User: What surface does this 63-residue minibinder cover on its target, a DUF4913 domain-containing protein from Nocardia?

Target sequence: MTTAKSTDDKQPDIYLDAGEWVDSWLAPALEGKFEGGGKGQVVCPEWFRHRMVALRMHALWREWEKANREDTMSSWWVYHFDAHARALFDAERGPMHNCTPEKHRTPGRVNPNQAPAGWFDQNESGPDYRVLSN

Starting binder: QYYYFYFYIIRDNGEIVYVRLRVVTDDDGDIIAATIYEYPADSPLGKKIKAILEWRARRRLKQ

In silico complex, binder last:
Amino acid sequence: MTTAKSTDDKQPDIYLDAGEWVDSWLAPALEGKFEGGGKGQVVCPEWFRHRMVALRMHALWREWEKANREDTMSSWWVYHFDAHARALFDAERGPMHNCTPEKHRTPGRVNPNQAPAGWFDQNESGPDYRVLSN
Amino acid sequence: QYYYFYFYIIRDNGEIVYVRLRVVTDDDGDIIAATIYEYPADSPLGKKIKAILEWRARRRLKQ
Repeated sequence: MTTAKSTDDKQPDIYLDAGEWVDSWLAPALEGKFEGGGKGQVVCPEWFRHRMVALRMHALWREWEKANREDTMSSWWVYHFDAHARALFDAERGPMHNCTPEKHRTPGRVNPNQAPAGWFDQNESGPDYRVLSN
Repeated sequence: QYYYFYFYIIRDNGEIVYVRLRVVTDDDGDIIAATIYEYPADSPLGKKIKAILEWRARRRLKQ
């Protein structure tokens, strides 16, 4: 019954980075999901070149490592993976919509107008953007 | 198919370097590519590989 608990004995990550995790675990786990065409989903072979995809895959990987340690993988599928997959793999609206399963195509850029000078400064007359910095 | 292996090497000057080996195979299991990544022991990825190797060693001793 008694376990030897130590802060130094925490299990390290299984995978070194998100790329290794995708190669070794996620892609094999998704085998067959995109077969059959016409399902409105796509995964670019160079997904890591799409900034939003890379960022969200990284987040999915971090939650996966936590779920693996805590034995909460069912929650990871339902609450983390399904939501991200719905957004990321959508062949019409997703970030990889210009790609095929065999070929990466460079995504379009977001080209916002420049904000007026000082718009994001933290001063008495500006908006309060401090919510993200603390 | 991708397979990842971790190990370390000790250089002639005693320096420990952590290594990640990535192997790519075709459907028949033949190796078609291999990439070696070396990380200094004090680098972030070197420290992660060290932790992985130490954890694996401790678990083998607990069998």

Advisor: It covers a largely acidic loop, target D9 to D17, and the adjoining helix bearing E20 and D23. The binder's first two strands face E20 and D23, its helix follows the loop, and both converge on target L16. Every structure and change in binding here is computed, not measured.

User: Taking that binder as the baseline, is it correct to say that Y4->R + W55->V + R58->N outperforms it?

Advisor: No, it is predicted to underperform badly. In the baseline, Y4 rests against target E20 and hydrogen-bonds to D23, W55 covers target Q11 and P12, and R58 only grazes target D8. Losing both aromatic rings may remove too much contact surface, but the variant has no reliable placement to inspect.

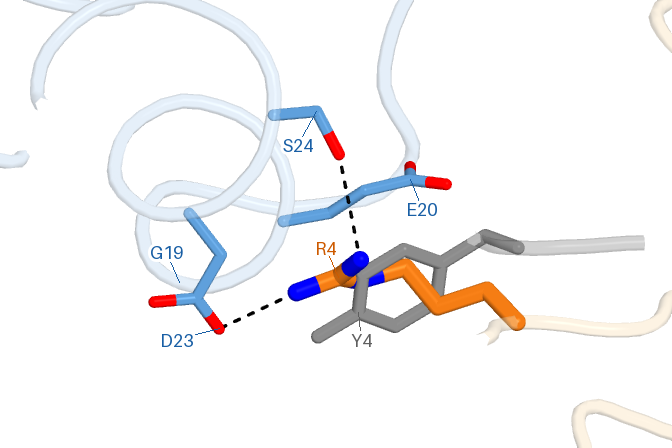
Y4->R near target G19, E20, D23 and S24, with the old side chain gray, the new one orange and target residues blue. In every panel, a dashed line is a polar contact in that particular model; a bond that most other predictions lack is treated as absent in the text.

User: Is Y6->K + A51->E likely to make the binder stickier?

Advisor: Yes, it is predicted to be stickier, and this design becomes the baseline. On the first strand, K6 keeps tyrosine's contact with target L16 and turns a hydrogen bond to E20 into a salt bridge. On the helix, E51 reaches target P12, which alanine hardly met. Either swap could contribute.

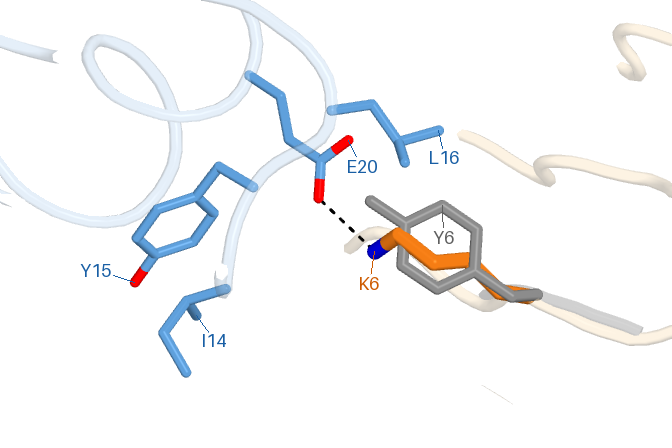
Y6->K near target I14, Y15, L16 and E20.

User: Would Y4->F + R22->Q + K48->R outcompete the new baseline?

Advisor: No, it is expected to lose. F4 lacks the hydroxyl that bonded to target D23, and neutral Q22 gives up the salt bridge to that same residue. R48 still pairs with target D13 and adds a backbone hydrogen bond at Y15, apparently too little compensation.

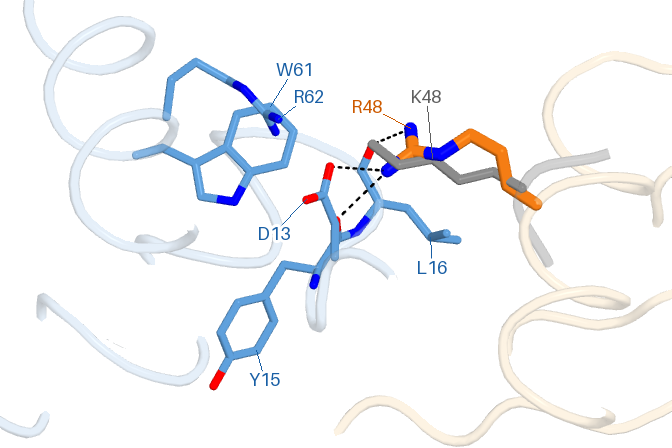
K48->R near target D13, Y15, L16, W61 and R62.

User: Assess whether R20->H + R22->Q gains or loses affinity.

Advisor: It is predicted to lose affinity. The second strand gives up its salt bridges to target D17, E20 and D23. H20 still touches target L16 and hydrogen-bonds to E20, but these shorter, largely uncharged side chains probably suit the acidic patch less well.

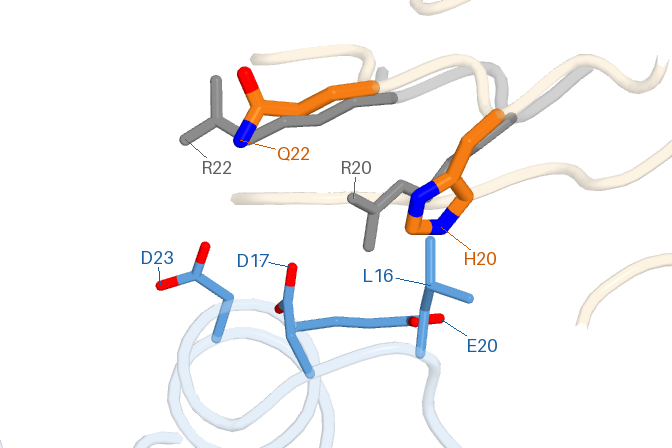
R20->H + R22->Q near target L16, D17, E20 and D23.

User: Is it fair to say that E51->A + I52->M + W55->Y beats the baseline?

Advisor: No, predicted performance is on par, so the baseline stays. M52 extends isoleucine's contact with target P12 to D13 and L16. However, A51 retreats from target P12, Y55 misses tryptophan's contact with D9, and binder K6 leaves target L16. Gains and losses may cancel.

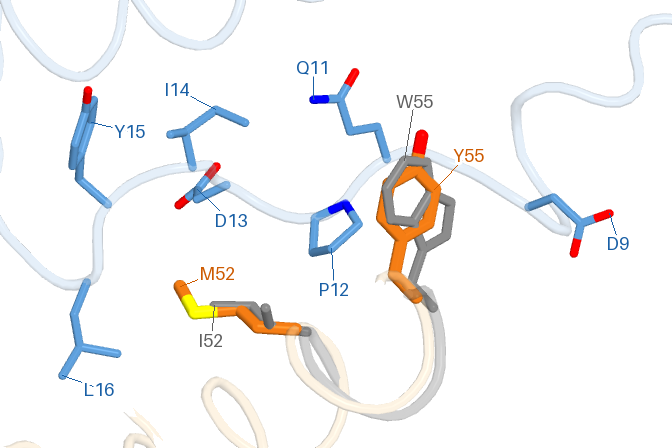
I52->M + W55->Y near target D9 and Q11 through L16.

User: Is R20->I + I52->Y likely to make it stickier?

Advisor: No, it is expected to be less sticky. I20 preserves the nonpolar contact with target L16 but cannot pair with D17 or E20. Y52 adds contact with target I14, and binder Y39 reaches target L16, yet the extra surface seems not to replace the charge.

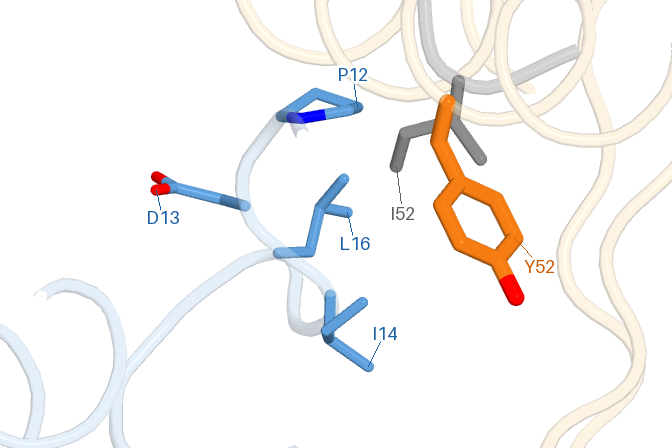
I52->Y near target P12, D13, I14 and L16.

User: Would Y4->W + R22->K + L45->M outcompete the baseline?

Advisor: No, the prediction is that it would lose. W4 still hydrogen-bonds to target D23, K22 keeps its salt bridge there, and M45 meets target L16 more fully. But W4 no longer lies against target D23, and binder K48 loses its bridge to target D13. Even conservative swaps can disturb contacts elsewhere.

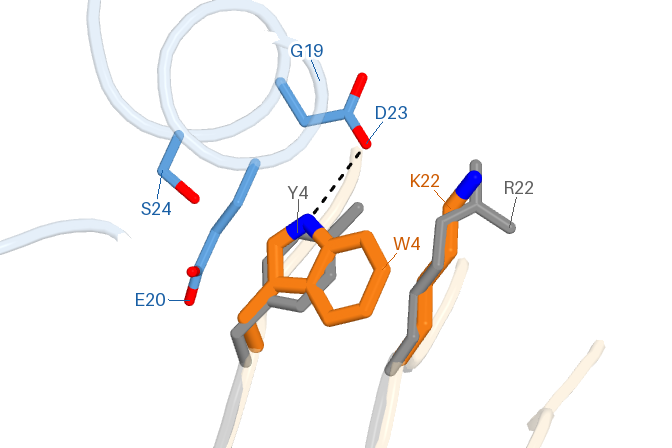
Y4->W + R22->K near target G19, E20, D23 and S24.

User: Does E51->A + R58->V gain or lose affinity?

Advisor: Likely neither; predicted affinity holds, and the baseline is kept. A51 hardly touches target P12, and V58 trades the salt bridge that R58 makes with target D9 in this baseline for a glancing contact with T7. Both old contacts appear dispensable.

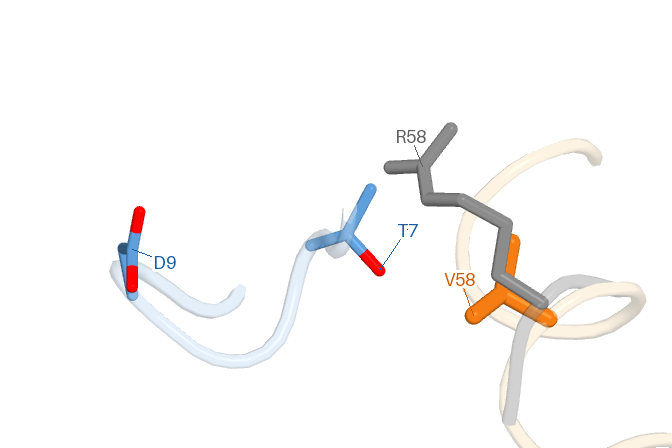
R58->V near target T7 and D9.

User: Is it correct that Y2->V + L45->K outperforms the baseline?

Advisor: Correct, it is predicted to outperform it, and both swaps carry forward. V2 touches target D23 as tyrosine did. Where L45 only brushed target L16, K45 lies against L16 and D17 and forms a salt bridge with D17. Lysine's hydrocarbon stem and charged tip fit that pair, though the swaps are not tested separately.

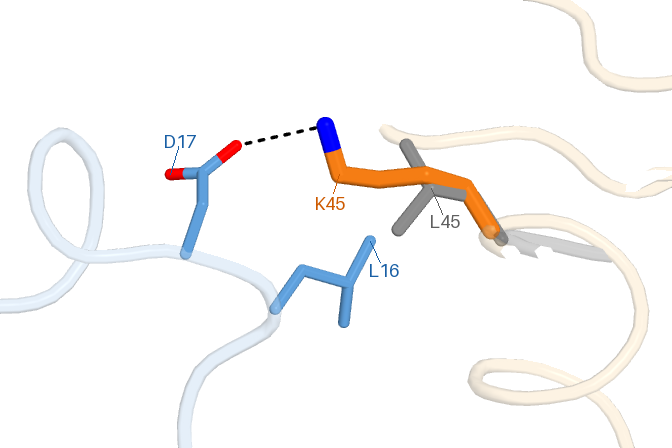
L45->K near target L16 and D17.

User: Is K6->E + R20->Y likely to make the binder stickier?

Advisor: No, it is predicted to be far less sticky, with no dependable docking arrangement. K6 and R20 both pair with target E20 in the baseline, and R20 also with D17. Removing both positive charges and placing a carboxylate there plausibly turns attraction into repulsion.

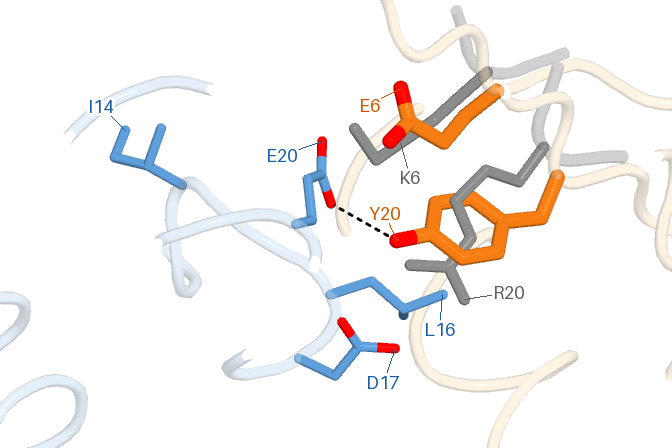
K6->E + R20->Y near target I14, L16, D17 and E20.

User: Would Y4->L + R22->A + I49->A outcompete the baseline?

Advisor: No, it is expected to lose by a wide margin. L4 touches target Y15, E20 and S24, but neither it nor A22 holds D23. A49 is too short to cover target L16, and binder R20 and K45 lose that contact too. Polar and nonpolar anchors thus weaken together.

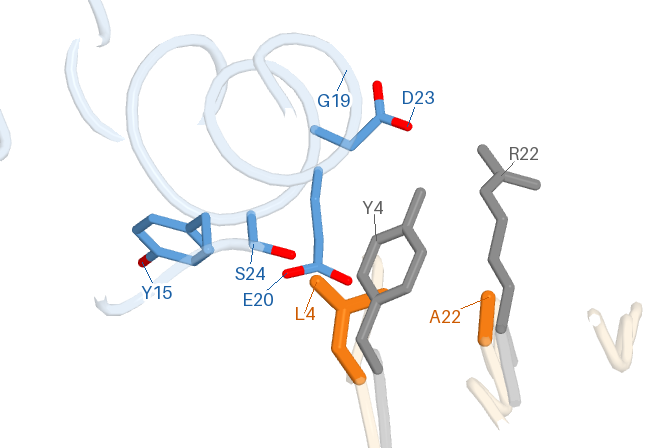
Y4->L + R22->A near target Y15, G19, E20, D23 and S24.

User: Assess I52->M + W55->Y + R59->K for affinity.

Advisor: It is predicted to gain affinity and becomes the baseline. M52 spreads from target P12 to D13 and L16, Y55 keeps tryptophan's contacts with Q11 and P12, and binder Y39 joins target L16 as K6 leaves it. Position 59 makes no lasting contact either way. The same helix pair, M52 and Y55, came out level alongside E51->A on an earlier baseline, so its benefit may depend on context.

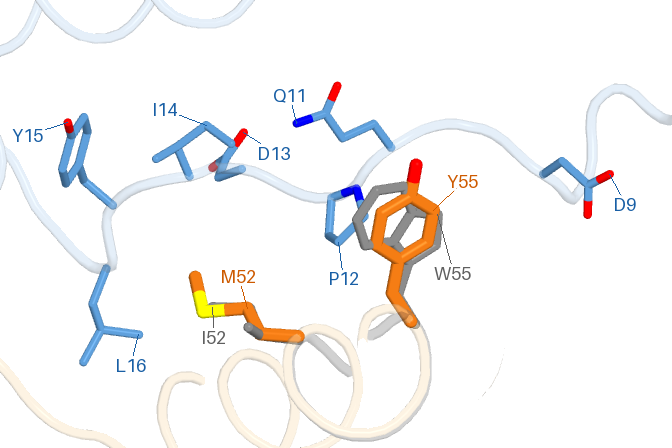
I52->M + W55->Y near target D9 and Q11 through L16.

User: Is it correct to say that Y4->T + K6->E outperforms this baseline?

Advisor: No, it is predicted to underperform severely and cannot be placed with confidence. Threonine is probably too short to span target E20 and D23 as Y4 does, while E6 replaces the salt bridge partner of target E20 with a like charge.

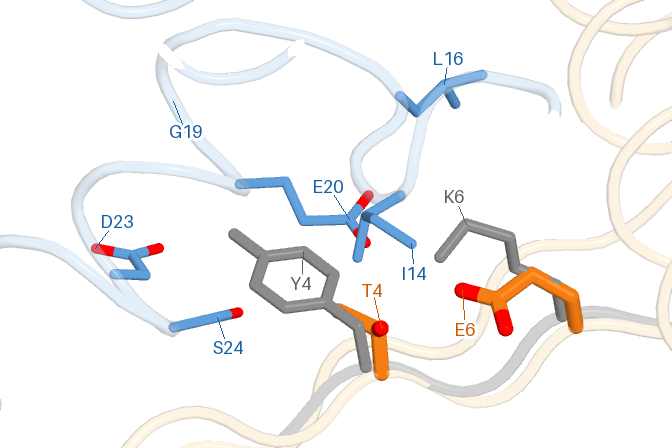
Y4->T + K6->E, laid onto the earlier design's pose, near target I14, L16, G19, E20, D23 and S24.

User: Is Y4->F + R20->E + K48->E likely to make it stickier?

Advisor: No, it is expected to be much less sticky, and its position on the target is unresolved. The swaps reverse the charges that pair with target D13, D17 and E20, and remove the hydroxyl bonded to D23. Although K48 sits near the like-charged target R62, any relief there seems outweighed.

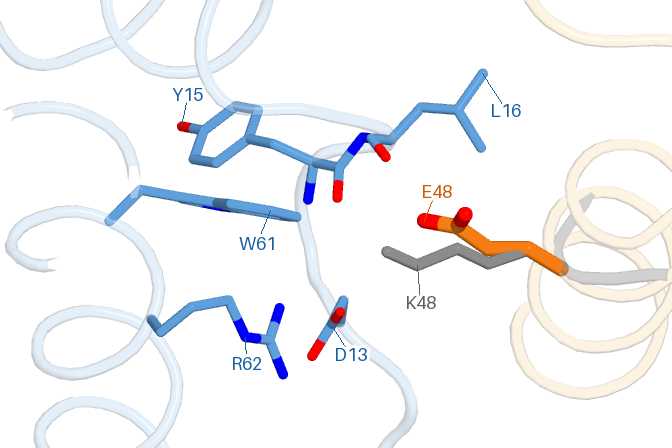
K48->E, laid onto the earlier design's pose, near target D13, Y15, L16, W61 and R62.

User: Would Y4->N + K48->Y + K62->N outcompete the baseline?

Advisor: No, it is predicted to lose heavily. N4 hydrogen-bonds to target S24 instead of D23. Y48 only skims the loop, losing lysine's salt bridge to target D13 and hydrogen bond to the L16 backbone, and N62 lets go of target D9. Binder R20 also loses its salt bridges, suggesting a wider shift.

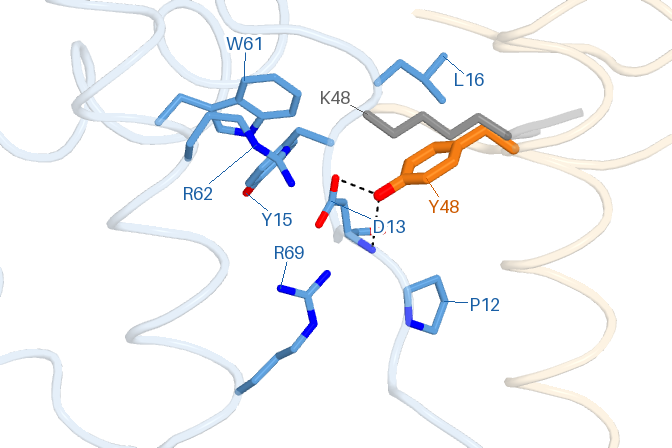
K48->Y near target P12, D13, Y15, L16, W61, R62 and R69.

User: Does V2->I + R56->A gain or lose affinity?

Advisor: Likely neither; computed affinity is about the same, so the baseline stands. I2 touches target D23 just as valine does, and position 56 has no persistent target contact before or after. Binder Y55 picks up target D9 without evident benefit.

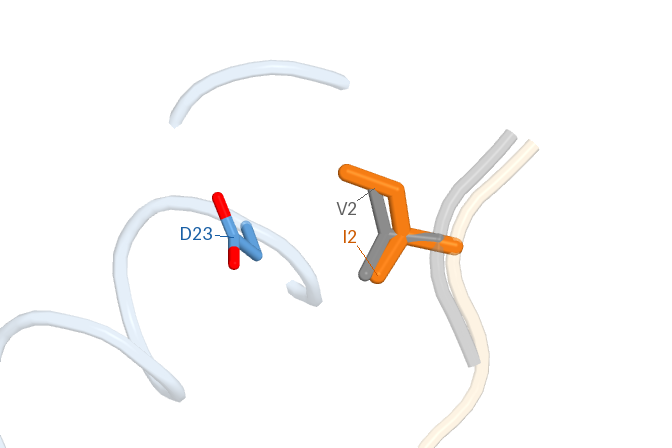
V2->I near target D23.

User: Is it correct that K45->R + E51->D + Y55->H does better than the baseline?

Advisor: No, it is predicted to do worse. R45 keeps the salt bridge to target D17 but fits less closely against it, and the smaller H55 keeps target P12 while losing Q11. D51, like E51 in this baseline, scarcely reaches target P12. Thinner coverage of the loop may be the cost.

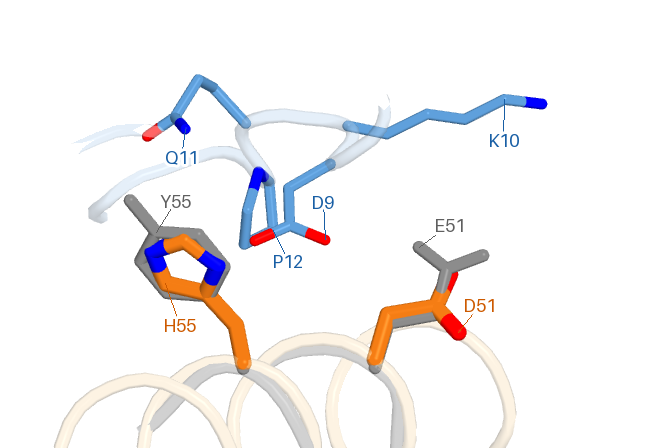
E51->D + Y55->H near target D9, K10, Q11 and P12.

User: Is R20->K + Y39->H + K45->S likely to make the binder stickier?

Advisor: No, it is expected to be far less sticky. K20 pairs with target D17 but not E20, whereas arginine's broad charged group serves both. S45 loses target D17, and H39, on the third strand, largely withdraws from target L16. These neighboring losses probably compound.

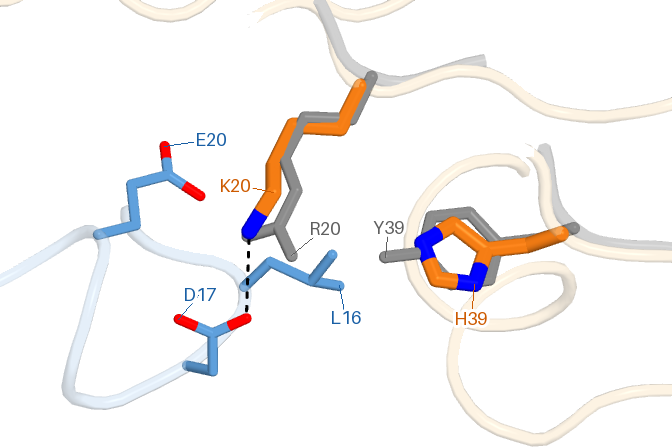
R20->K + Y39->H near target L16, D17 and E20.

User: Would N13->D + K45->L + M52->R outcompete the baseline?

Advisor: No, it is predicted to lose. Binder position 13, in a loop, makes no consistent contact either way. L45 gives up the salt bridge to target D17, and R52 touches target I14 in place of P12, D13 and L16. Added positive charge evidently needs an acidic partner in reach to be useful.

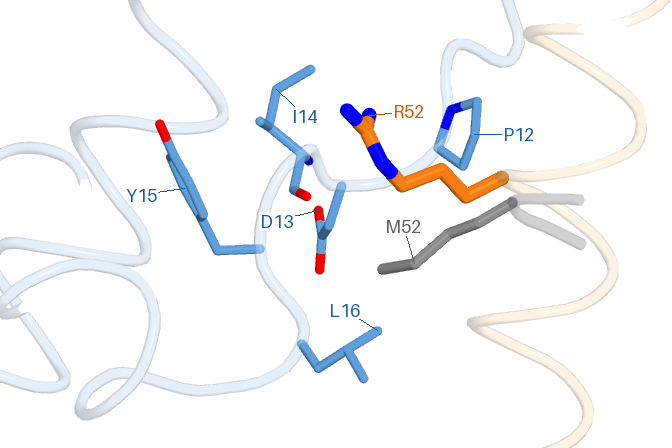
M52->R near target P12 through L16.

User: Which design comes out best overall?

Advisor: The one carrying Y2->V + Y6->K + L45->K + A51->E + I52->M + W55->Y + R59->K. It is predicted to bind far better than the start, with a confidently modelled interface.

Final binder: QVYYFKFYIIRDNGEIVYVRLRVVTDDDGDIIAATIYEYPADSPKGKKIKEMLEYRARKRLKQ

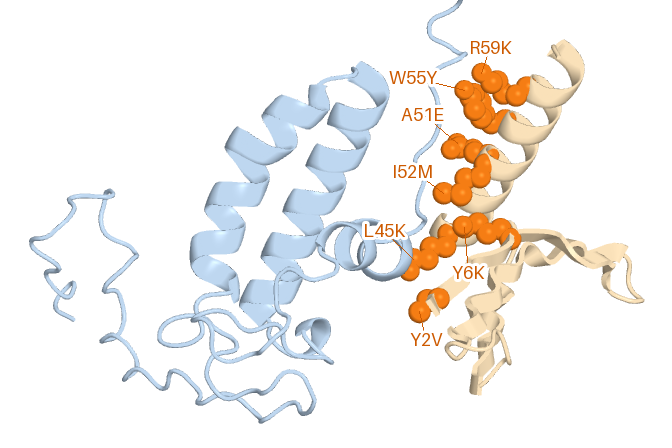
The whole final complex, target pale blue and binder pale orange, with side chains that differ from the start as orange spheres.

User: What does this target want from a binder?

Advisor: The predictions favor long, positive side chains placed against its acids: binder K6 at target E20, R20 across D17 and E20, R22 at D23, K45 at D17, and K48 at D13 and the L16 backbone. Binder K62 adds a salt bridge to target D9. They also favor tyrosine at binder position 4, offering a ring to target E20 and a hydroxyl to D23.

Target L16 is the nonpolar center, surrounded by binder Y39, I49, M52 and the stems of R20, K45 and K48. Flexible M52 and a large aromatic at position 55 cover the target loop around P12. Binder positions 2, 51, 56 and 58 appear more tolerant.

Since swaps always come in groups, individual roles remain inferences. Still, the predictions argue against acids at binder positions 6, 20 and 48, against replacing Y4 or R20 even with similar residues, against removing the charge at 22 or 45, and against shrinking the side chains around target L16.